User: A phenylalanine closes one of the target's helices, just after two acidic residues, and lies in the site this 87-residue minibinder faces. The target is a Colicin D immunity protein domain-containing protein from Sphingobacterium, possibly just one domain of it.

Target sequence: MVDLKKVQEDYLLLLQLVQSEMAMNTSVESLFNYLKSKEGHFTHFDQNFNSKDLLEFIRTVNRYADEFLFSDQNNAQIRKLMNSIYENLG

Starting binder: MTFEEIKALYEKKISGEAPDFQELLKVKIEFMFMIMENLPPEEFERYFAIQDALMDEKLKKFGFDDDPLFKRYLRKRQRRRARRAAQ

Predicted complex (target, then binder):
């Protein structure tokens, strides 16, 4: 059973942290925009929910997280949130 | 779009004057997402290595030493290269 409430909570915090990174690093704007575009998939679980595409996206972002240059302060929490989402959706 | 088409567009996009490091990084990230949307995951490492090499050549011509994000970029690149060499 997928813990959808946990996934929603982690996703919203992830979005918030990535947004906060934009103030000092505008290069993460594309990541933020992509995450925002998937917000409905994380907050409205309907008949069209496709966890496989979201899992692959999250896995890829986490694998290449060094490219986004997250601050040392937030990098560990961002990775922890992505891992949590991956584990609960998988 | 194909791998070669995306690569050529990236090369064209970074061919001019570099206004600042954040703009170069923004373009790099935009094209990373273009690759992830258009190509299978098997192609990602090959493309990202080419993209890194093109960025390195651009960075040899310009100094961004005062940009803290540039220092972070160089540190992360050294770590990534060390991981690949150890594989």

How do they fit together?

Model: All the structures here are models, and every verdict on binding is a prediction drawn from them, with nothing measured. That phenylalanine, target F68, forms a nonpolar patch with L31, Y34 and F57, covered by the binder's second helix. The third helix meets target T60 and Y64, and the fourth faces target L69 and the acidic D66, E67 and D72. Each round's swaps are made in the binder and compared with the current lead, initially the starting design.

User: What does E30L/M36L/D52Y do?

Model: It is predicted to bind far worse. Originally, binder E30 grazes target S30, M36 rests on target T60, and D52 sits near the like-charged target E67. The variant has no reliable modelled pose, so its contacts cannot show which swap is responsible.

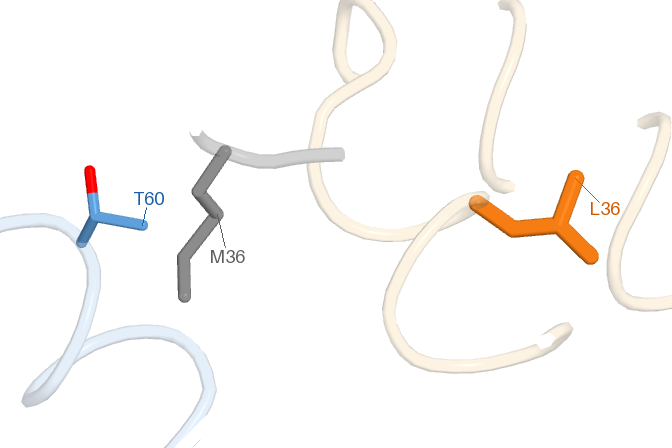
M36L near target T60, with the variant laid onto the earlier pose; close-ups show the old side chain in gray, the new in orange and target residues in blue. Each close-up shows one of several predicted models, with close polar atoms joined by dashes; a bond that most other predictions lack is treated as absent in the text.

User: And F48W/L69D?

Model: It ranks about level with the starting design, which remains the lead. In the third helix, tryptophan keeps the contact with target Y64 and also reaches E67. In the fourth, aspartate gives up most of the leucine's packing against target N25 and L69. A gain may be offsetting a loss, or neither swap may matter much.

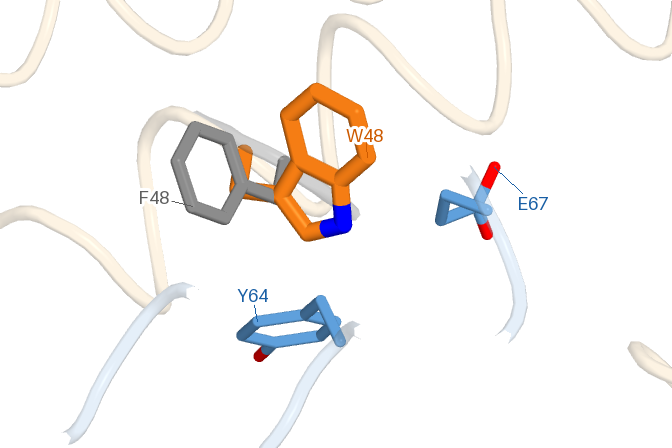
F48W beside target Y64 and E67, with the old binder laid onto the new pose.

User: How about F33H/L69V?

Model: The calculation disfavors it. Binder F33 spans target S30, L31, Y34, F57 and F68, whereas histidine keeps just S30 and hydrogen-bonds to Y64. Valine hardly reaches target L69, and the pose shifts. A polar ring probably suits the nonpolar patch poorly, though either swap could contribute.

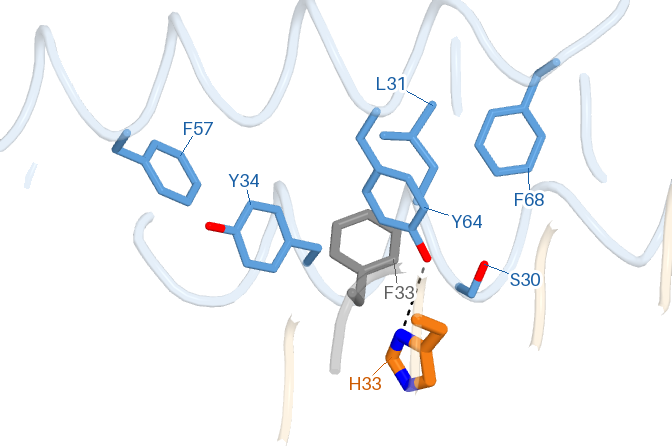
F33H among target S30, L31, Y34, F57, Y64 and F68.

User: What about Q51L alone?

Model: It scores above the starting design and becomes the current lead. Neither side chain at this third-helix position touches the target steadily, so the effect is presumably indirect, perhaps through leucine's liking for helices. Elsewhere, binder M32 gains contact with target F68, and F48 with target E67.

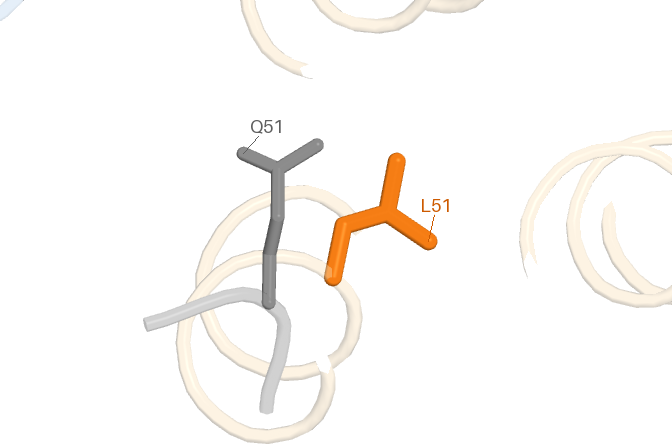
Q51L, with no target residue close enough to be drawn.

User: What happens with F33I/M55F?

Model: This pair is predicted to bind better and takes over as lead. The smaller, branched isoleucine still meets target S30, F57 and F68, but lets go of L31 and Y34. Binder position 55, in the third helix, makes no lasting target contact before or after. The patch seems not to require an aromatic partner, although the credit cannot be divided between the swaps.

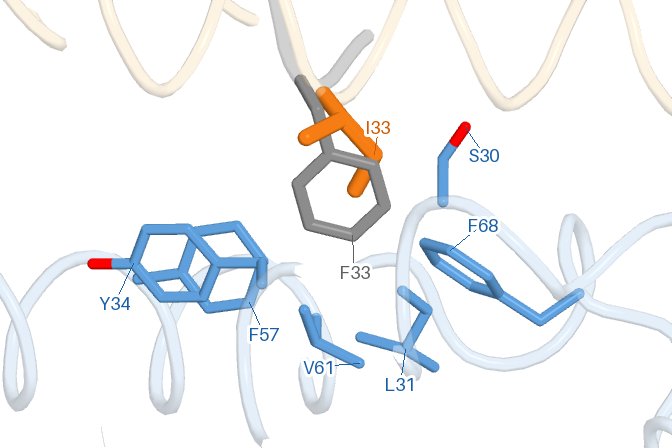
F33I with target S30, L31, Y34, F57, V61 and F68.

User: How does Y73V fare?

Model: It ranks far lower. The fourth-helix tyrosine lies against target L69, which the short valine scarcely reaches. Some way off, binder Q22 also loses its hydrogen bonds to target T26. With only one swap involved, the tyrosine looks important, perhaps for seating the binder against the target's loops.

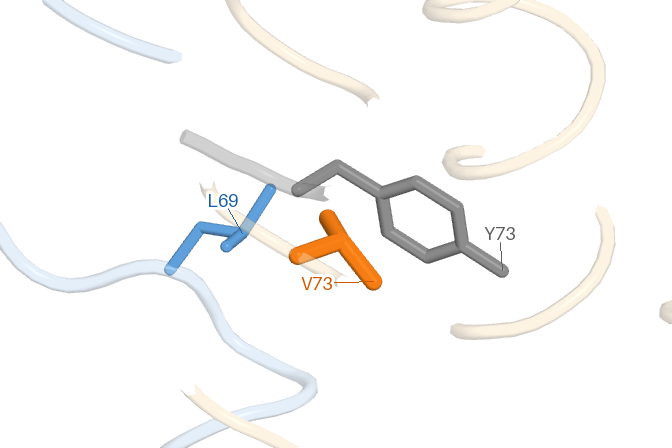
Y73V beside target L69.

User: And I29A/M36I?

Model: That scores below the current lead. Both second-helix positions keep their partners: target S27 and F68 for position 29, and F57 and T60 for position 36. Binder K26 stops packing against target E29. The contacts explain little, though alanine offers less nonpolar surface than isoleucine.

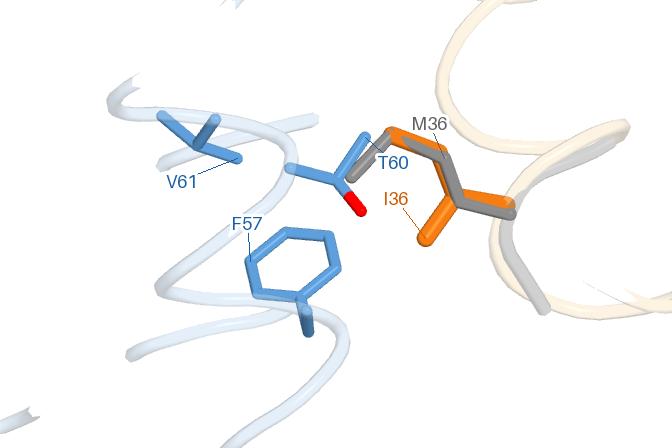
M36I next to target F57, T60 and V61.

User: What comes of L25F?

Model: Predicted binding is essentially unchanged, and the lead stays. Phenylalanine sits against target S27 and L69 just as leucine does. This second-helix position apparently has room for a ring but gains nothing from it.

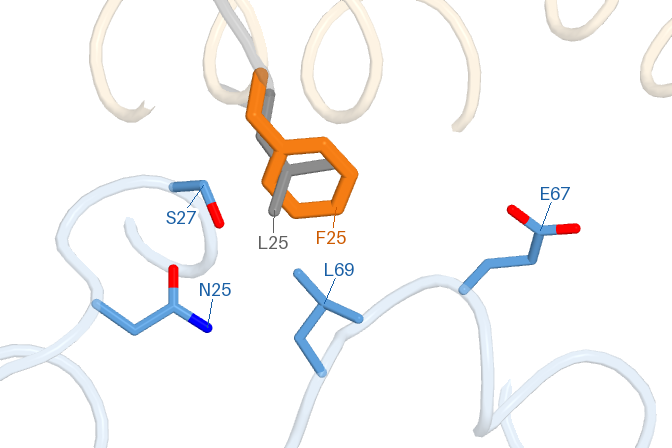
L25F with target N25, S27, E67 and L69.

User: What about L25M/K28L/E45S?

Model: The calculation strongly disfavors it. Methionine only brushes target S27 and L69. Binder K28 loses its salt bridge to target E67, which leucine cannot replace. In the third helix, serine trades the glutamate's salt bridge with target R63 for a hydrogen bond to R59. Lost charge pairing and looser packing are both plausible causes.

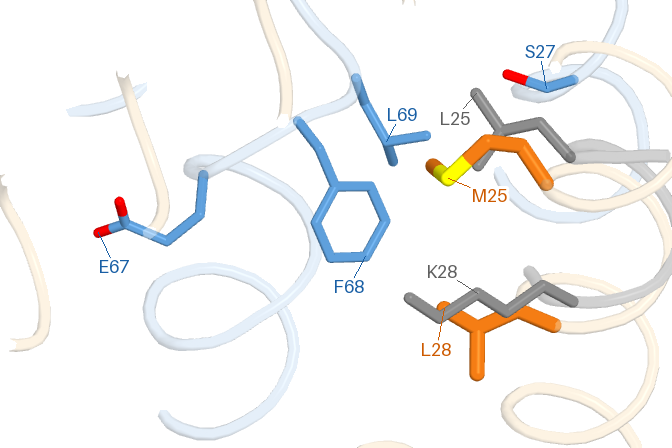
L25M and K28L near target S27, E67, F68 and L69.

User: How does Q22K/I33M/F48M compare?

Model: It falls far below the lead in the ranking. Binder Q22, in the second helix, hydrogen-bonds to target T26 and its backbone, while lysine merely skims that loop. M48 keeps target Y64 but loses T60. M33 adds target L31 and Y34, so touching more of the patch does not by itself ensure a better prediction.

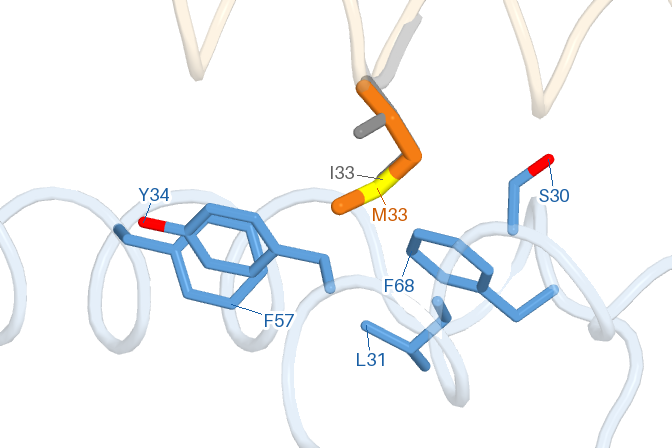
I33M among target S30, L31, Y34, F57 and F68.

User: And K26Y/M36F/F48I?

Model: Binding is predicted to be much worse. In the lead, binder K26 forms a salt bridge with target E29, M36 lies on F57 and T60, and F48 on T60 and Y64. Tyrosine cannot supply that charge, and a rigid ring at 36 might crowd the interface, but the variant's placement is too uncertain to tell.

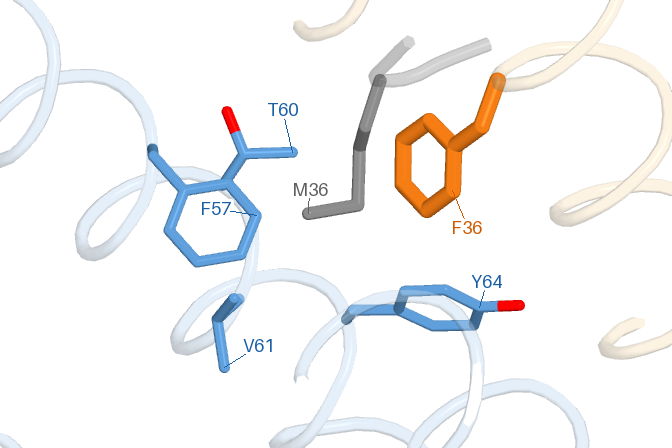
M36F with target F57, T60, V61 and Y64.

User: What does A18P/Q22E/R72K do?

Model: It ranks higher, making it the new lead. Glutamate preserves the glutamine's hydrogen bonds to target T26. In the fourth helix, lysine keeps the arginine's bond to the backbone of target L69 and adds one to that of F70. Proline makes no steady target contact, but could stiffen its binder loop. Any of these might supply the gain.

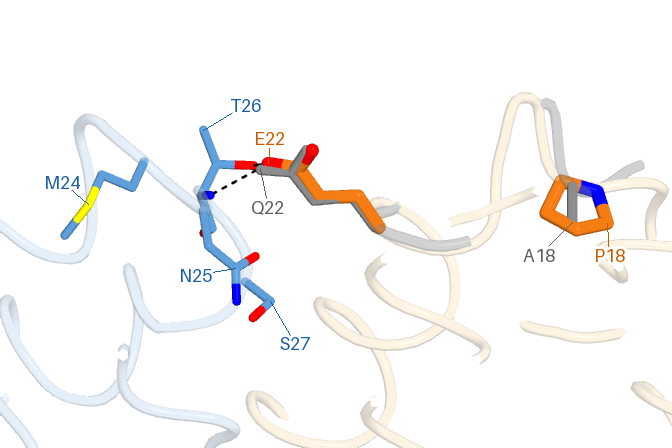
Q22E and A18P, with target M24, N25, T26 and S27.

User: How about I33L/L69Q?

Model: It scores far below the current lead. Leucine at 33 picks up target Y34 but loses F68. Polar glutamine at 69 barely meets target N25 and L69, where leucine fits closely. Since the earlier L69D variant holds its rank, the shape of residue 33 is a reasonable suspect, though unproven.

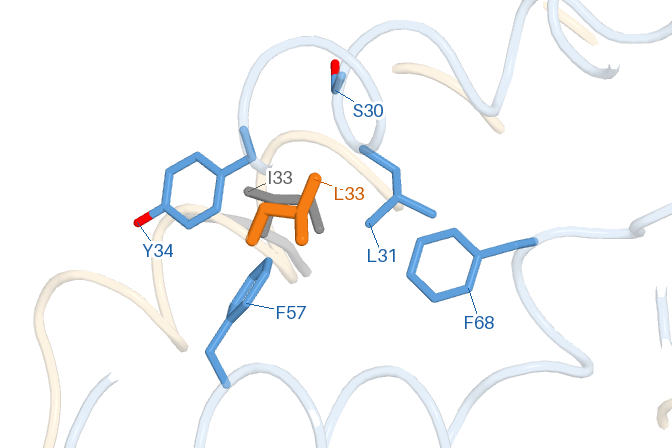
I33L with target S30, L31, Y34, F57 and F68.

User: What happens with E45D/F48I?

Model: The pair is predicted to bind worse. Aspartate retains the salt bridge to target R63 and adds a hydrogen bond to Y64. Isoleucine touches Y64 but no longer T60. A broad ring may cover this helix face better, which would fit the tolerance of F48W.

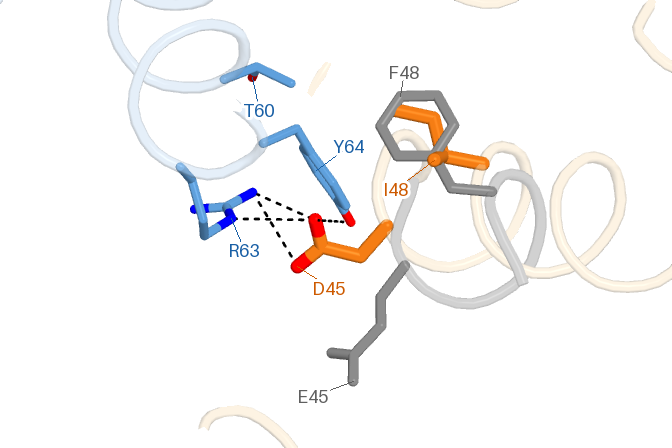
E45D and F48I facing target T60, R63 and Y64.

User: And I29G/M36I/Y73L?

Model: This ranks much lower. Glycine removes the side chain that rests on target S27 and F68, and it tends to destabilize helices. I36 keeps target F57 and T60 but misses V61, which methionine reaches in this lead. L73 actually makes firmer contact with target L69 than the tyrosine does here, so the second-helix swaps are likelier causes.

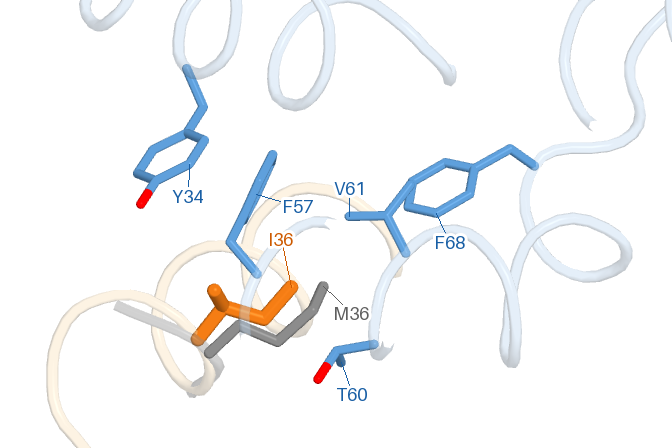
M36I near target Y34, F57, T60, V61 and F68.

User: What about I33V/E37L/D52S?

Model: The calculation favors it, and it becomes the lead. Valine keeps target S30 and F57 while releasing L31 and F68, and binder M32 now reaches F68. One turn along the helix, L37 keeps the glutamate's contact with target Y34 and adds F57. Serine removes a negative charge near target E67. Better nonpolar coverage and less repulsion could both help.

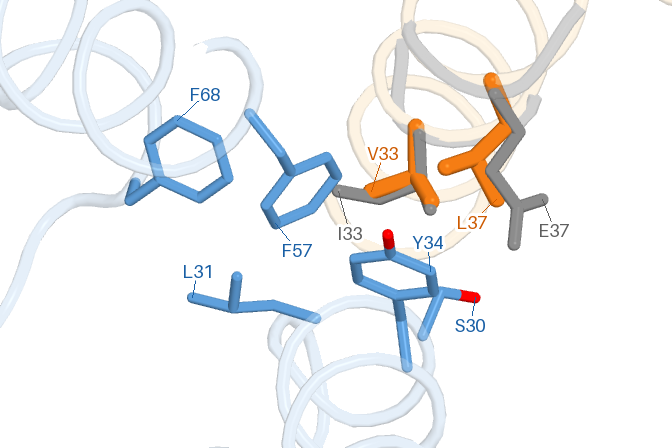
I33V and E37L with target S30, L31, Y34, F57 and F68.

User: How does P41E fare?

Model: It scores about the same, so it is not carried forward. The proline in this binder loop has no lasting target contact, while glutamate forms a salt bridge with target R59. Such a pair may be worth little when water competes for both charges.

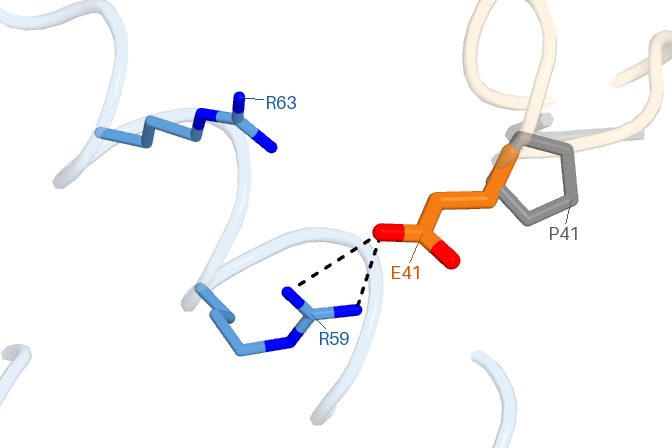
P41E near target R59 and R63.

User: And K28Y/E45L/F48V?

Model: Predicted binding is far worse. Tyrosine touches target E67 but cannot reproduce the lysine's salt bridge. Leucine at 45 packs against target R63 and Y64, where glutamate only grazes Y64 in this lead. Valine keeps Y64 and loses T60. The losses at 28 and 48 echo earlier rounds and may outweigh the added packing.

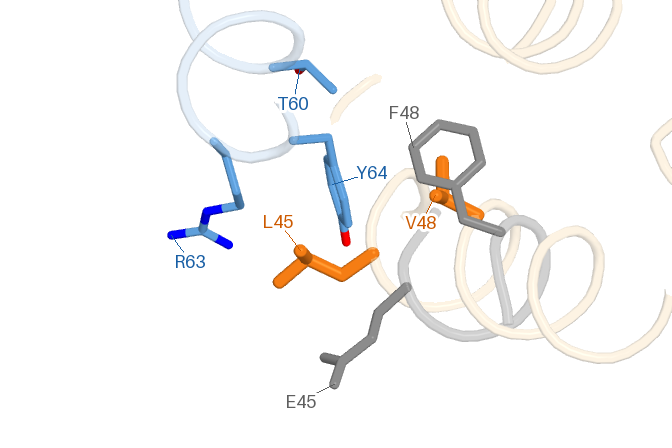
F48V and E45L beside target T60, R63 and Y64.

User: What does I29G/P41E/E45D give?

Model: It is heavily disfavored by the calculation. Glycine replaces packing against target S27, V28 and F68 with a backbone hydrogen bond to S30, and binder V33 and M36 both lose target F57. E41 pairs with target R59 and bonds to T60, but sits near the like-charged E56. D45 engages target R63 and Y64. Because P41E alone is neutral, losing I29 is a plausible cause, though E45D is never tested alone.

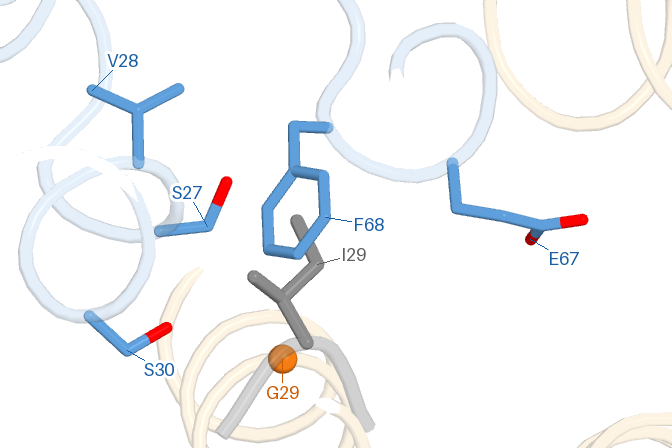
I29G with target S27, V28, S30, E67 and F68.

User: Which design is best overall?

Model: The lead from the I33V/E37L/D52S round, which ranks far above the start and has a confidently predicted interface. Relative to the start, it carries A18P/Q22E/F33V/E37L/Q51L/D52S/M55F/R72K.

Final binder: MTFEEIKALYEKKISGEPPDFEELLKVKIEFMVMIMLNLPPEEFERYFAILSALFDEKLKKFGFDDDPLFKKYLRKRQRRRARRAAQ

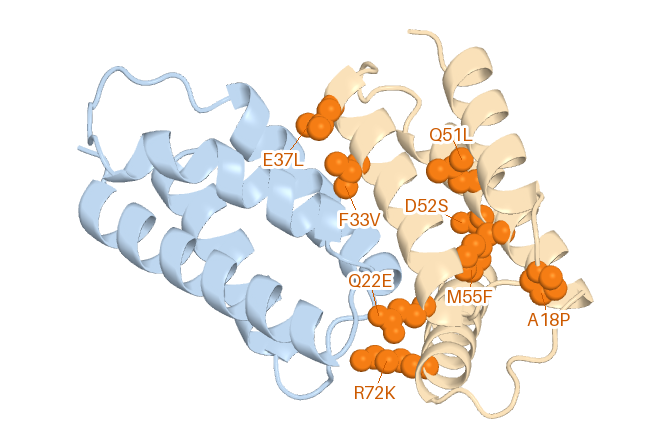
The whole final complex, with the target pale blue, the binder pale orange and side chains that differ from the start as orange spheres.

User: So what does this target want from a binder?

Model: The predictions favor a nonpolar second-helix face over target Y34, F57 and F68, made of binder I29, M32, M36, L37 and a compact, branched valine or isoleucine at 33. They also favor an aromatic ring at 48 against target Y64, and Y73 beside target L69, with leucine or phenylalanine at 25.

Around that core, the favored designs have glutamate or glutamine at 22, bonding to target T26, and positive side chains facing the target's acids: K26 to E29, K28 and R80 to E67, K72 to D72, and K76 and R83 to D66. Leucine at 51 helps without touching the target.

The clearest thing to avoid is valine at 73. Variants that shrink I29, replace M36, remove the charge at 26 or 28, or lose the ring at 48 also rank lower, as do those with histidine, methionine or leucine at 33. Those swaps always come with others, so each warning is tentative.